Client: The target is pantoate--beta-alanine ligase from Gammaproteobacteria: MNNRTAEQRKIAPGLYKVLSSIADKLQAGERDLDEIIAIAGQELNEKGFRADDIQIRDADTLLEVSENSKRAVILVAAWLGDARLIDNKMVELA

The starting binder is this nanobody: EVQLVESGGGVVQPGGSLRLSCAASGFSLSGFLLYWYRQAAGIERELIASINSYGGADYVDSVKGRFTISRDNSENTMYLQMNSLRAEDTGLYYCTALDARSLASESSELYPYWGQGTLVTVSS

Folding the sequences together gives this model.
């Protein structure tokens, strides 16, 4: 479990679920990032968000993930009504 | 000029505590994603903690339960409270600010601001 506070999860629970789905796929070894991002964008839209940007980056460099990357950071921006919500999640890569 | 300046590093014994500060000048931290990185001698810099614009925090396993990241937008400052310090926590600690507005769908570039680092030494 990450150290994200329960209150932050309450503010944007659908956003957190999409971040977790991406993290789960990466931890399972999936590396087609364009496909993972496309699916995540669709999940956000189905949950009532307007997806703005989804990026998966090497957590230590903020550059593109490579085969040498040890961990990633998932960055999501999405609109819910008039509110632009931004979140991130770190994940260890297998 | 835009700057991030870390402070609060020092020498401390194992089990001790330090509080690092990251003060921004020339821009407001409000709305930024903020990170702490550390770099031990001979090792690549690694991300250890993040805090989003709403205060949600995330940590790598090696610091969970010992370190707490926080932000105070009115002071234009981010903090890292480090407790139960260990020898392996020794290193140069950097703060980073990433403009959340740069997460637009057409932009592939991230423009993080970086500080110069503050040194933490944990030794008996």
């Amino acid at each position: 479990m990450n150290n994200r506070t329960a209150e932050q999860r309450k503010i944007a629970p659908g956003l957190y679920k999409v971040l977790s789905s991406i993290a789960d796929k990466l931890q399972a070894g999936e590396r087609d990032l364009d496909e993972i991002i496309a699916i995540a964008g669709q999940e956000l839209n189905e949950k009532g968000f307007r997806a703005d940007d989804i990026q998966i980056r090497d957590a230590d460099t903020l550059l593109e993930v490579s085969e040498n990357s040890k961990r990633a950071v998932i960055l999501v921006a999405a609109w819910l009504g008039d509110a632009r919500l931004i979140d991130n999640k770190m994940v260890e890569l297998a | 000029e835009v700057q991030l300046v870390e402070s609060g590093g020092g020498v401390v014994q194992p089990g001790g505590s330090l509080r690092l500060s990251c003060a921004a000048s020339g821009f407001s931290l409000s709305g930024f994603l903020l990170y702490w990185y550390r770099q031990a001698a001979g090792i690549e810099r690694e991300l250890i903690a993040s805090i989003n614009s709403y205060g949600g925090a995330d940590y790598v396993d090696s610091v969970k339960g010992r370190f707490t990241i926080s932000r105070d937008n009115s002071e234009n400052t981010m903090y890292l409270q480090m407790n139960s310090l260990r020898a392996e926590d020794t290193g140069l600690y950097y703060c980073t600010a990433l403009d959340a507005r740069s997460l637009a769908s057409e932009s592939s570039e991230l423009y993080p601001y970086w500080g110069q680092g503050t040194l933490v030494t944990v030794s008996s």

Where do they meet?

Consultant: Mostly along the target's strands. Numbering runs sequentially along each chain, without an antibody scheme. The binder's CDR3 loop covers target Leu75, Ala77 and Ile86, a hydrophobic patch bordered by charged Asp52, Asp53, Arg57 and Arg84. CDR2 follows the target strand from Arg84 to Met90, while the framework meets target Ala59, Asp60 and Arg71. All the structures and binding outcomes here are computed predictions, not measurements.

Client: Would p.Ala57Thr/p.Ala104Thr make this binder worse or better at binding the target?

Consultant: Far better, by prediction, so this becomes the working design. In CDR3, Ala104 only grazes the target, whereas Thr104 hydrogen-bonds through its backbone to target Asp53. Its neighbours Leu103 and Ser105 gain backbone bonds to target Arg84 and Asp52. In CDR2, position 57 loses its backbone bond to target Arg4. A better-seated CDR3 may explain the gain, but this round cannot separate the two mutations.

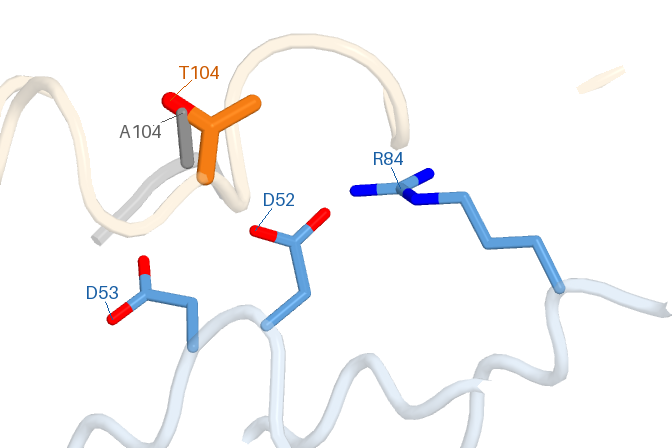
The p.Ala104Thr site, with the old side chain gray, the new one orange, and target Asp52, Asp53 and Arg84 blue. The close-ups each come from a single predicted structure, whose polar contacts are dashed; a bond that most other predictions lack is treated as absent in the text.

Client: Does it bind better with p.Leu103Phe/p.Thr104Gly?

Consultant: No, the prediction is worse. Leu103 rests against target Leu75, and the larger Phe103 also reaches target Asp53, Gln55, Val76 and Ala77. Gly104 keeps its backbone bond, but binder Ser105 loses its bonds to target Asp52. Broader packing apparently does not make up for a disturbed loop.

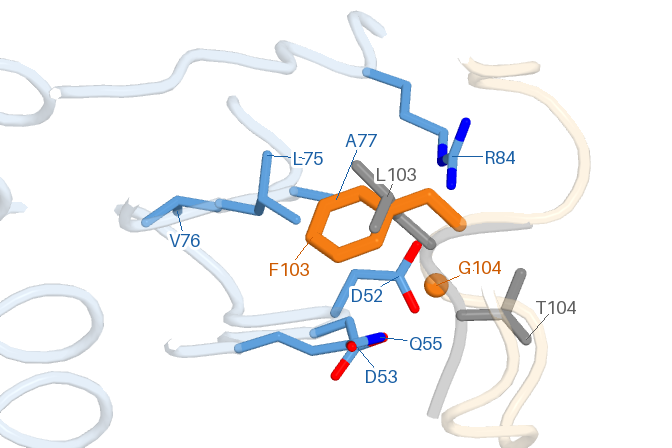
Mutations p.Leu103Phe/p.Thr104Gly beside target Asp52, Asp53, Leu75 and Ala77.

Client: Where does p.Leu103Ile stand relative to the working design?

Consultant: About level in predicted binding, so Leu103 stays. Isoleucine, similarly sized and hydrophobic, keeps the contacts with target Leu75 and Arg84 and adds Ala77. Binder Ser105 gains hydrogen bonds to target Asp52, while binder Ser50 and Ala100 lose theirs, perhaps cancelling the benefit.

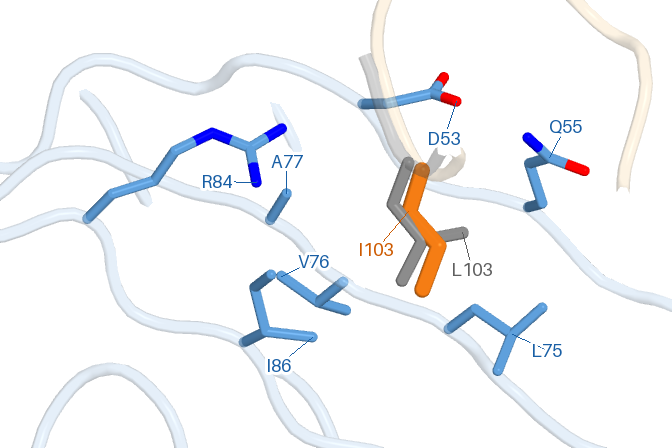
Mutation p.Leu103Ile among target Leu75, Ala77 and Arg84.

Client: Will the target be bound less tightly after p.Ser105Gly?

Consultant: Yes, far less tightly, as modelled. Ser105 bonds through its backbone to target Asp52, while Gly105 makes no lasting contact. The salt bridge from binder Glu46 to target Arg71 also disappears. Glycine's flexibility probably makes this part of CDR3 harder to hold in place.

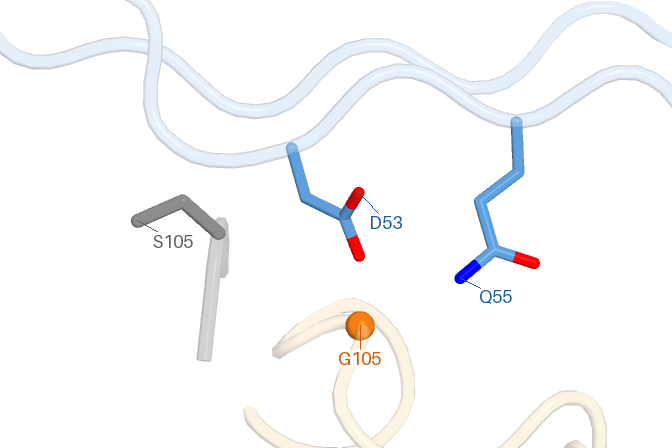
Mutation p.Ser105Gly near target Asp53 and Gln55, with the old binder laid onto the new pose.

Client: True or false: p.Thr104Ala/p.Ser105Thr changes binding very little.

Consultant: False; predicted binding deteriorates sharply. Thr104 and Ser105 bond to target Asp53 and Asp52, but the variant cannot be placed reliably, so its contacts are unknown. Moving a branched side chain one position along might distort the loop.

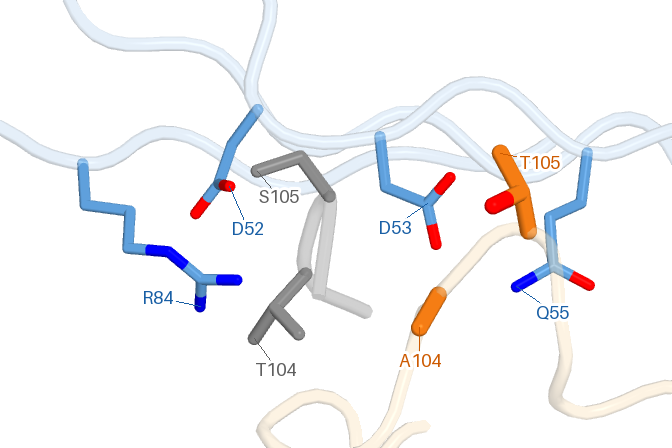
Variant p.Thr104Ala/p.Ser105Thr laid onto the working design's pose, near target Asp52 and Asp53.

Client: Is binding lost with p.Tyr54Leu/p.Asp58Glu?

Consultant: It is expected to decline. In CDR2, Tyr54 lies against target Arg9, Leu85 and Ile86 and hydrogen-bonds to the Arg84 backbone; Leu54 merely brushes target Gln8 and Ile11. Glu58 keeps aspartate's contacts with target Met90 and adds a salt bridge to Lys89. Losing the aromatic ring and its hydroxyl seems the likelier cost.

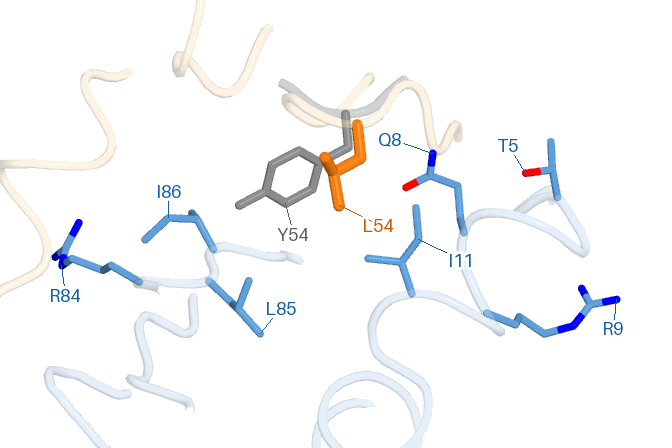
Mutation p.Tyr54Leu with target Gln8, Arg9, Leu85 and Ile86.

Client: Would p.Ser50Gly/p.Glu109Pro make binding worse or better?

Consultant: Far worse, in the prediction. Ser50 in CDR2 hydrogen-bonds to target Asn88, and glycine gives that up. Position 109 in CDR3 only skims target Arg57 before and after. Proline may strain the loop, but the contacts alone do not explain so large a drop.

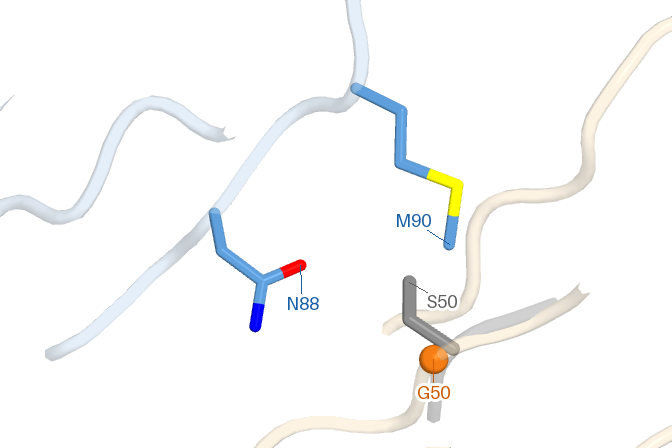
Mutation p.Ser50Gly beside target Asn88 and Met90.

Client: Does the nanobody bind better with p.Tyr54Phe/p.Asp58Arg?

Consultant: No, it is computed to be far worse, with no dependable binding arrangement. Phe54 lacks the hydroxyl that bonds to the backbone of target Arg84. Arg58 replaces an acid bonded to target Met90 with a positive charge near target Lys89. Either could hurt.

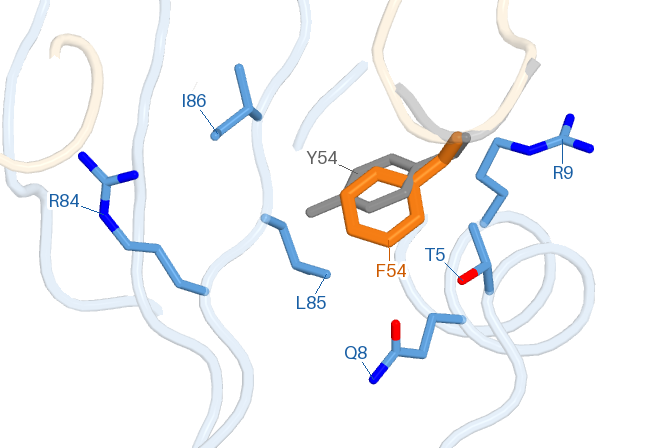
Mutation p.Tyr54Phe laid onto the working design's pose, near target Arg9, Arg84 and Leu85.

Client: Where does p.Thr104Tyr stand against the working design?

Consultant: Far behind in predicted binding. Thr104 sits close enough to target Asp53 for a backbone bond, and a bulky ring may not fit there. That remains an inference, since the variant's placement is uncertain.

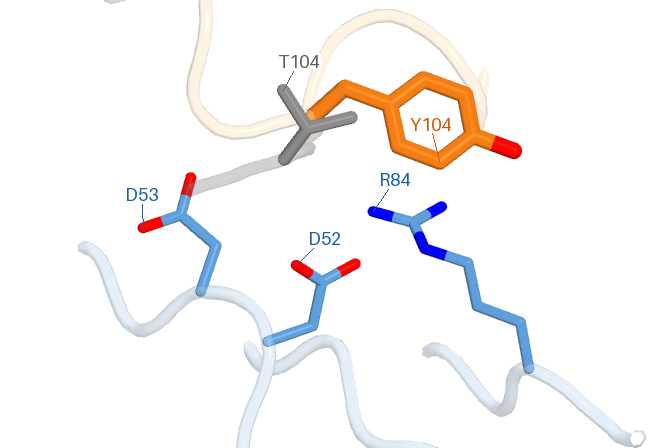
Mutation p.Thr104Tyr with target Asp52, Asp53 and Arg84.

Client: Will the target be held less tightly after p.Ser50Ala?

Consultant: No, about equally tightly by prediction, and Ser50 stays. Alanine drops the hydrogen bond to target Asn88 and has only glancing contact with Asn88 and Met90. That bond therefore looks dispensable, and its loss is unlikely to explain the p.Ser50Gly/p.Glu109Pro result.

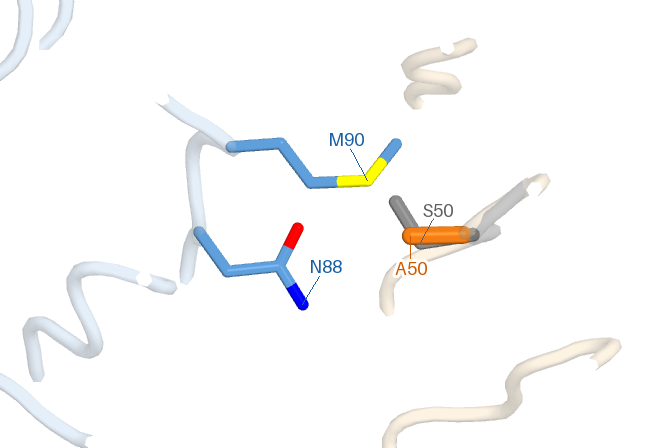
Mutation p.Ser50Ala next to target Asn88 and Met90.

Client: True or false: p.Leu103Ile/p.Pro112Val makes little difference to binding.

Consultant: False; modelled binding improves, and both mutations join the working design. Ile103 again adds target Ala77 to its packing, and the side chain of binder Ser105 now bonds to target Asp52. Val112, in CDR3, leans on target Leu62 just as proline does. Since p.Leu103Ile alone is neutral, valine or the combination appears responsible.

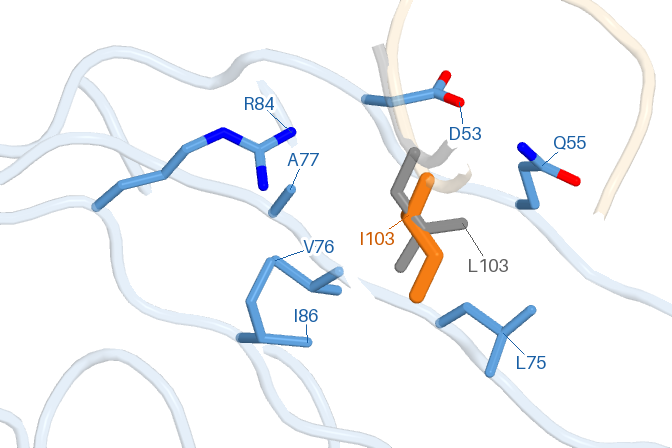
Mutation p.Leu103Ile facing target Leu75, Ala77 and Ile86.

Client: Is any binding lost with p.Ser50Asn/p.Asp58Met?

Consultant: Yes, predicted binding declines. Asn50 preserves the bond to target Asn88. Met58 lies against target Lys89 and Met90 but lacks aspartate's hydrogen bond to the Met90 backbone, and binder Glu46 loses its salt bridge to target Arg71. These losses may outweigh new bonds elsewhere.

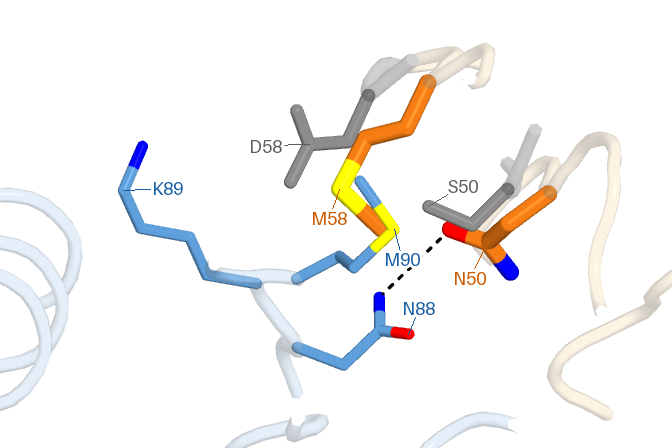
Mutations p.Ser50Asn/p.Asp58Met along target Asn88, Lys89 and Met90.

Client: Hypothetically, would p.Asp58Arg/p.Leu110His help or harm binding?

Consultant: It is predicted to harm it greatly, leaving no trustworthy pose. Leu110 in CDR3 nestles against target Arg57 and Leu75, where the more polar histidine may fit poorly. Arg58 again removes the aspartate that bonds to target Met90, so the blame cannot be divided.

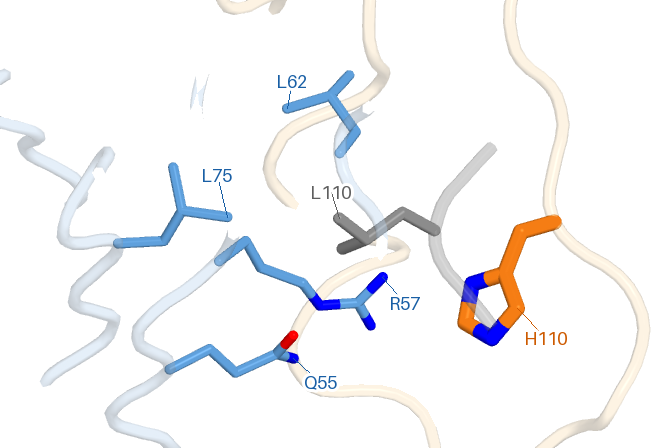
Mutation p.Leu110His laid onto the working design's pose, near target Arg57, Leu62 and Leu75.

Client: Is the target bound better with p.Ile103Phe/p.Ser105Gly?

Consultant: No, far worse, as computed. Phe103 retains isoleucine's contacts and also presses on target Asp53, which loses its bond to binder Thr104. Gly105 makes a backbone bond to target Asp52 but has no hydroxyl to offer. Glycine here is damaging by itself in an earlier round, so phenylalanine's share is unclear.

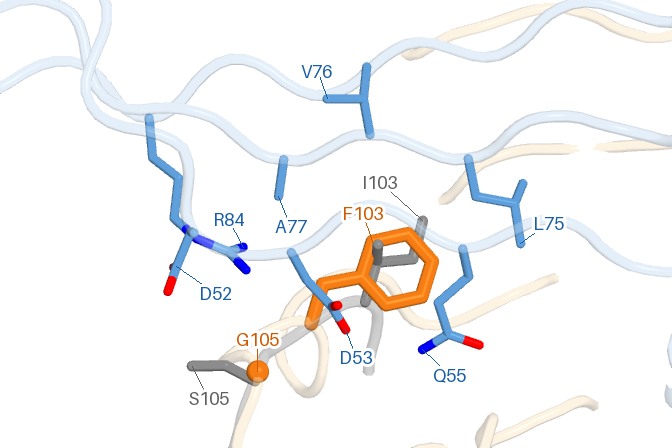
Mutations p.Ile103Phe/p.Ser105Gly with target Asp52, Asp53, Leu75 and Ala77.

Client: How does p.Thr104Gly compare with the working design?

Consultant: It falls behind in predicted binding. The backbone bond to target Asp53 survives, but binder Ser105 loses its side-chain bonds to target Asp52. This suggests that threonine helps by shaping the loop and positioning its neighbour.

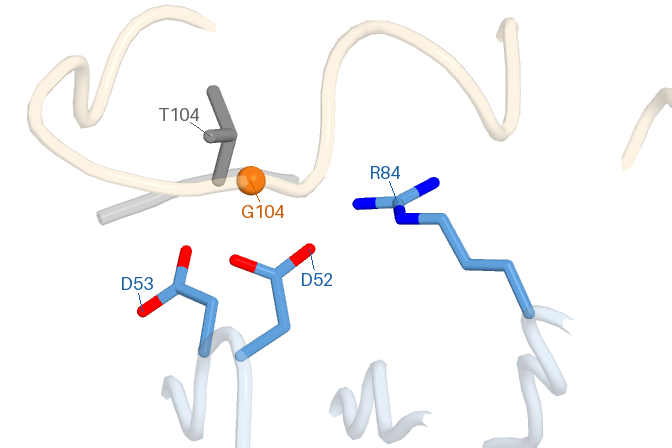
Mutation p.Thr104Gly beside target Asp52, Asp53 and Arg84.

Client: Will binding be less tight after p.Ser53Leu?

Consultant: No, it is predicted to be tighter, and Leu53 enters the working design. Neither residue at this CDR2 position touches the target consistently, and binder Leu33 loses its packing against target Ile86. The contacts do not explain the gain.

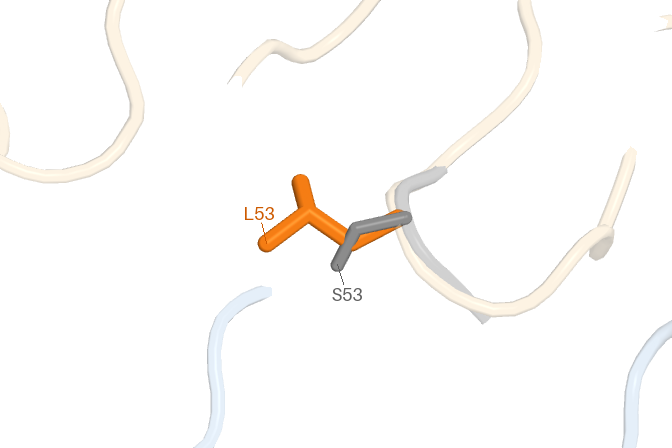
Mutation p.Ser53Leu, with no target residue close enough to be drawn.

Client: True or false: p.Ser50Tyr/p.Leu110Glu leaves binding much the same.

Consultant: False; expected binding falls steeply, and no reliable complex emerges. Ser50 now only grazes target Asn88 and Met90, but tyrosine may be too large for that space. Glu110 could in principle pair with target Arg57, yet it would also put a charge against hydrophobic target Leu75.

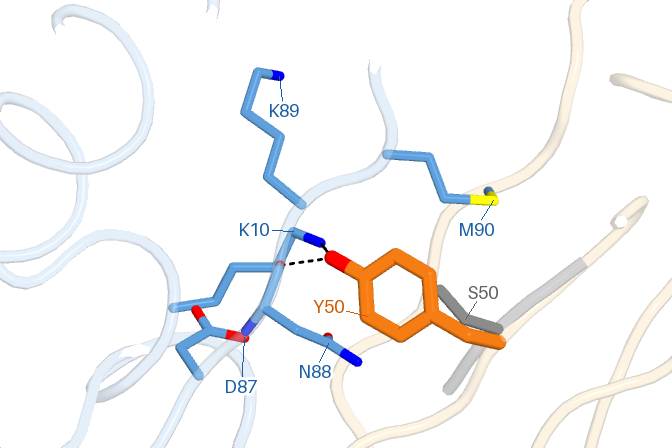
Mutation p.Ser50Tyr near target Asp87, Asn88 and Met90.

Client: Is binding lost with p.Ser105Gly/p.Leu110Pro?

Consultant: Yes, it declines greatly in the prediction, and the new contacts cannot be trusted. Glycine removes the hydroxyl that bonds to target Asp52. Proline replaces the leucine covering target Arg57 and Leu75 and restricts the backbone, so CDR3 may lose its footing at both places.

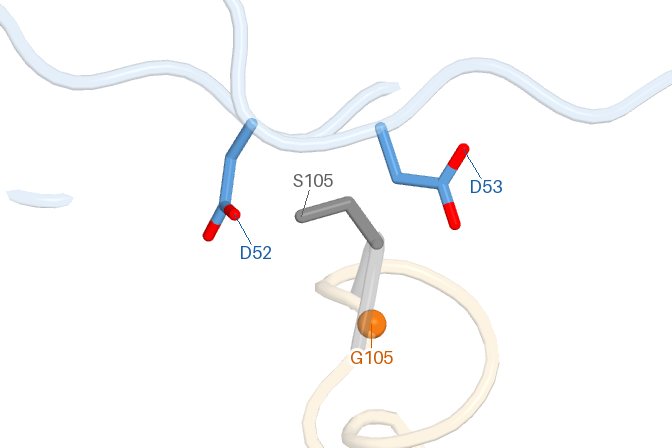
Mutation p.Ser105Gly next to target Asp52 and Asp53.

Client: Would p.Ile103Leu/p.Leu110His make the binder worse or better?

Consultant: Far worse in modelled binding. His110 keeps none of leucine's packing against target Arg57 and Leu75. Leu103 still meets target Leu75 but loses Ala77 and Arg84, while binder Ser105 and Ser108 lose bonds to target Asp52 and Arg57. Leucine and isoleucine at 103 are level in an earlier round, making histidine the likelier cause.

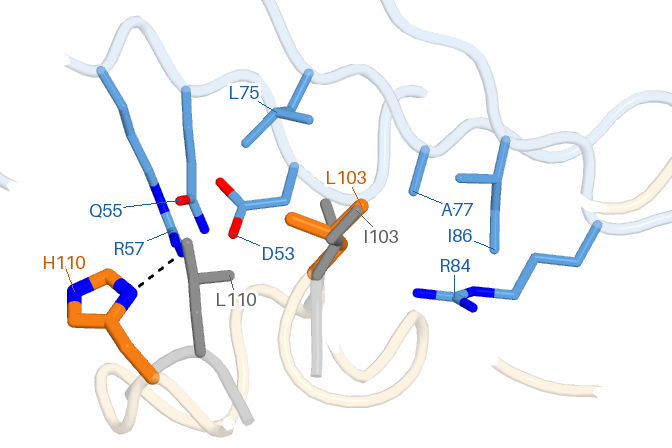
Mutations p.Ile103Leu/p.Leu110His among target Arg57, Leu75, Ala77 and Arg84.

Client: Which design comes out best overall?

Consultant: The one carrying p.Ser53Leu/p.Ala57Thr/p.Leu103Ile/p.Ala104Thr/p.Pro112Val. It is predicted to bind far better than the start, with a confidently modelled interface.

Its sequence is: EVQLVESGGGVVQPGGSLRLSCAASGFSLSGFLLYWYRQAAGIERELIASINLYGGTDYVDSVKGRFTISRDNSENTMYLQMNSLRAEDTGLYYCTALDARSITSESSELYVYWGQGTLVTVSS

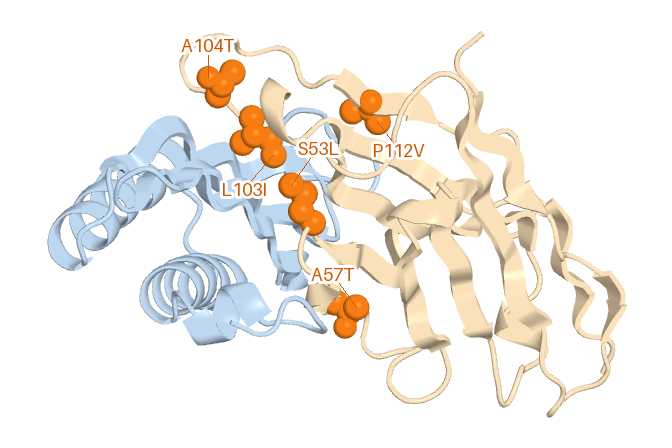
The whole final complex, with the target pale blue, the binder pale orange, and side chains that differ from the start as orange spheres.

Client: What does this target want from a binder?

Consultant: The predictions favor a CDR3 that lays aliphatic side chains on the target's strands and hydrogen-bonds to their charged border. That means isoleucine or leucine at binder position 103 and leucine at 110, both over target Leu75, with Val112 against target Leu62. Binder Thr104 and Ser105 hold the loop against target Asp53 and Asp52, and have the clearest support from single mutations.

In CDR2, they favor keeping Tyr54 near target Gln8 and Ile86, and Asp58 at target Met90, though that evidence comes from paired mutations. Binder position 50 accepts small serine or alanine, and Leu53 helps for no evident reason. The framework contacts of binder Tyr37, Glu46 and Leu47 persist, but no round varies those residues.

The predictions argue against glycine at binder position 104 or 105 and tyrosine at 104. Less certainly, because these come only in pairs, they disfavor phenylalanine at 103, arginine at 58, and histidine, glutamate or proline at 110. Extra contact alone is a poor guide; the favored designs keep CDR3's packing and its hydrogen bonds together.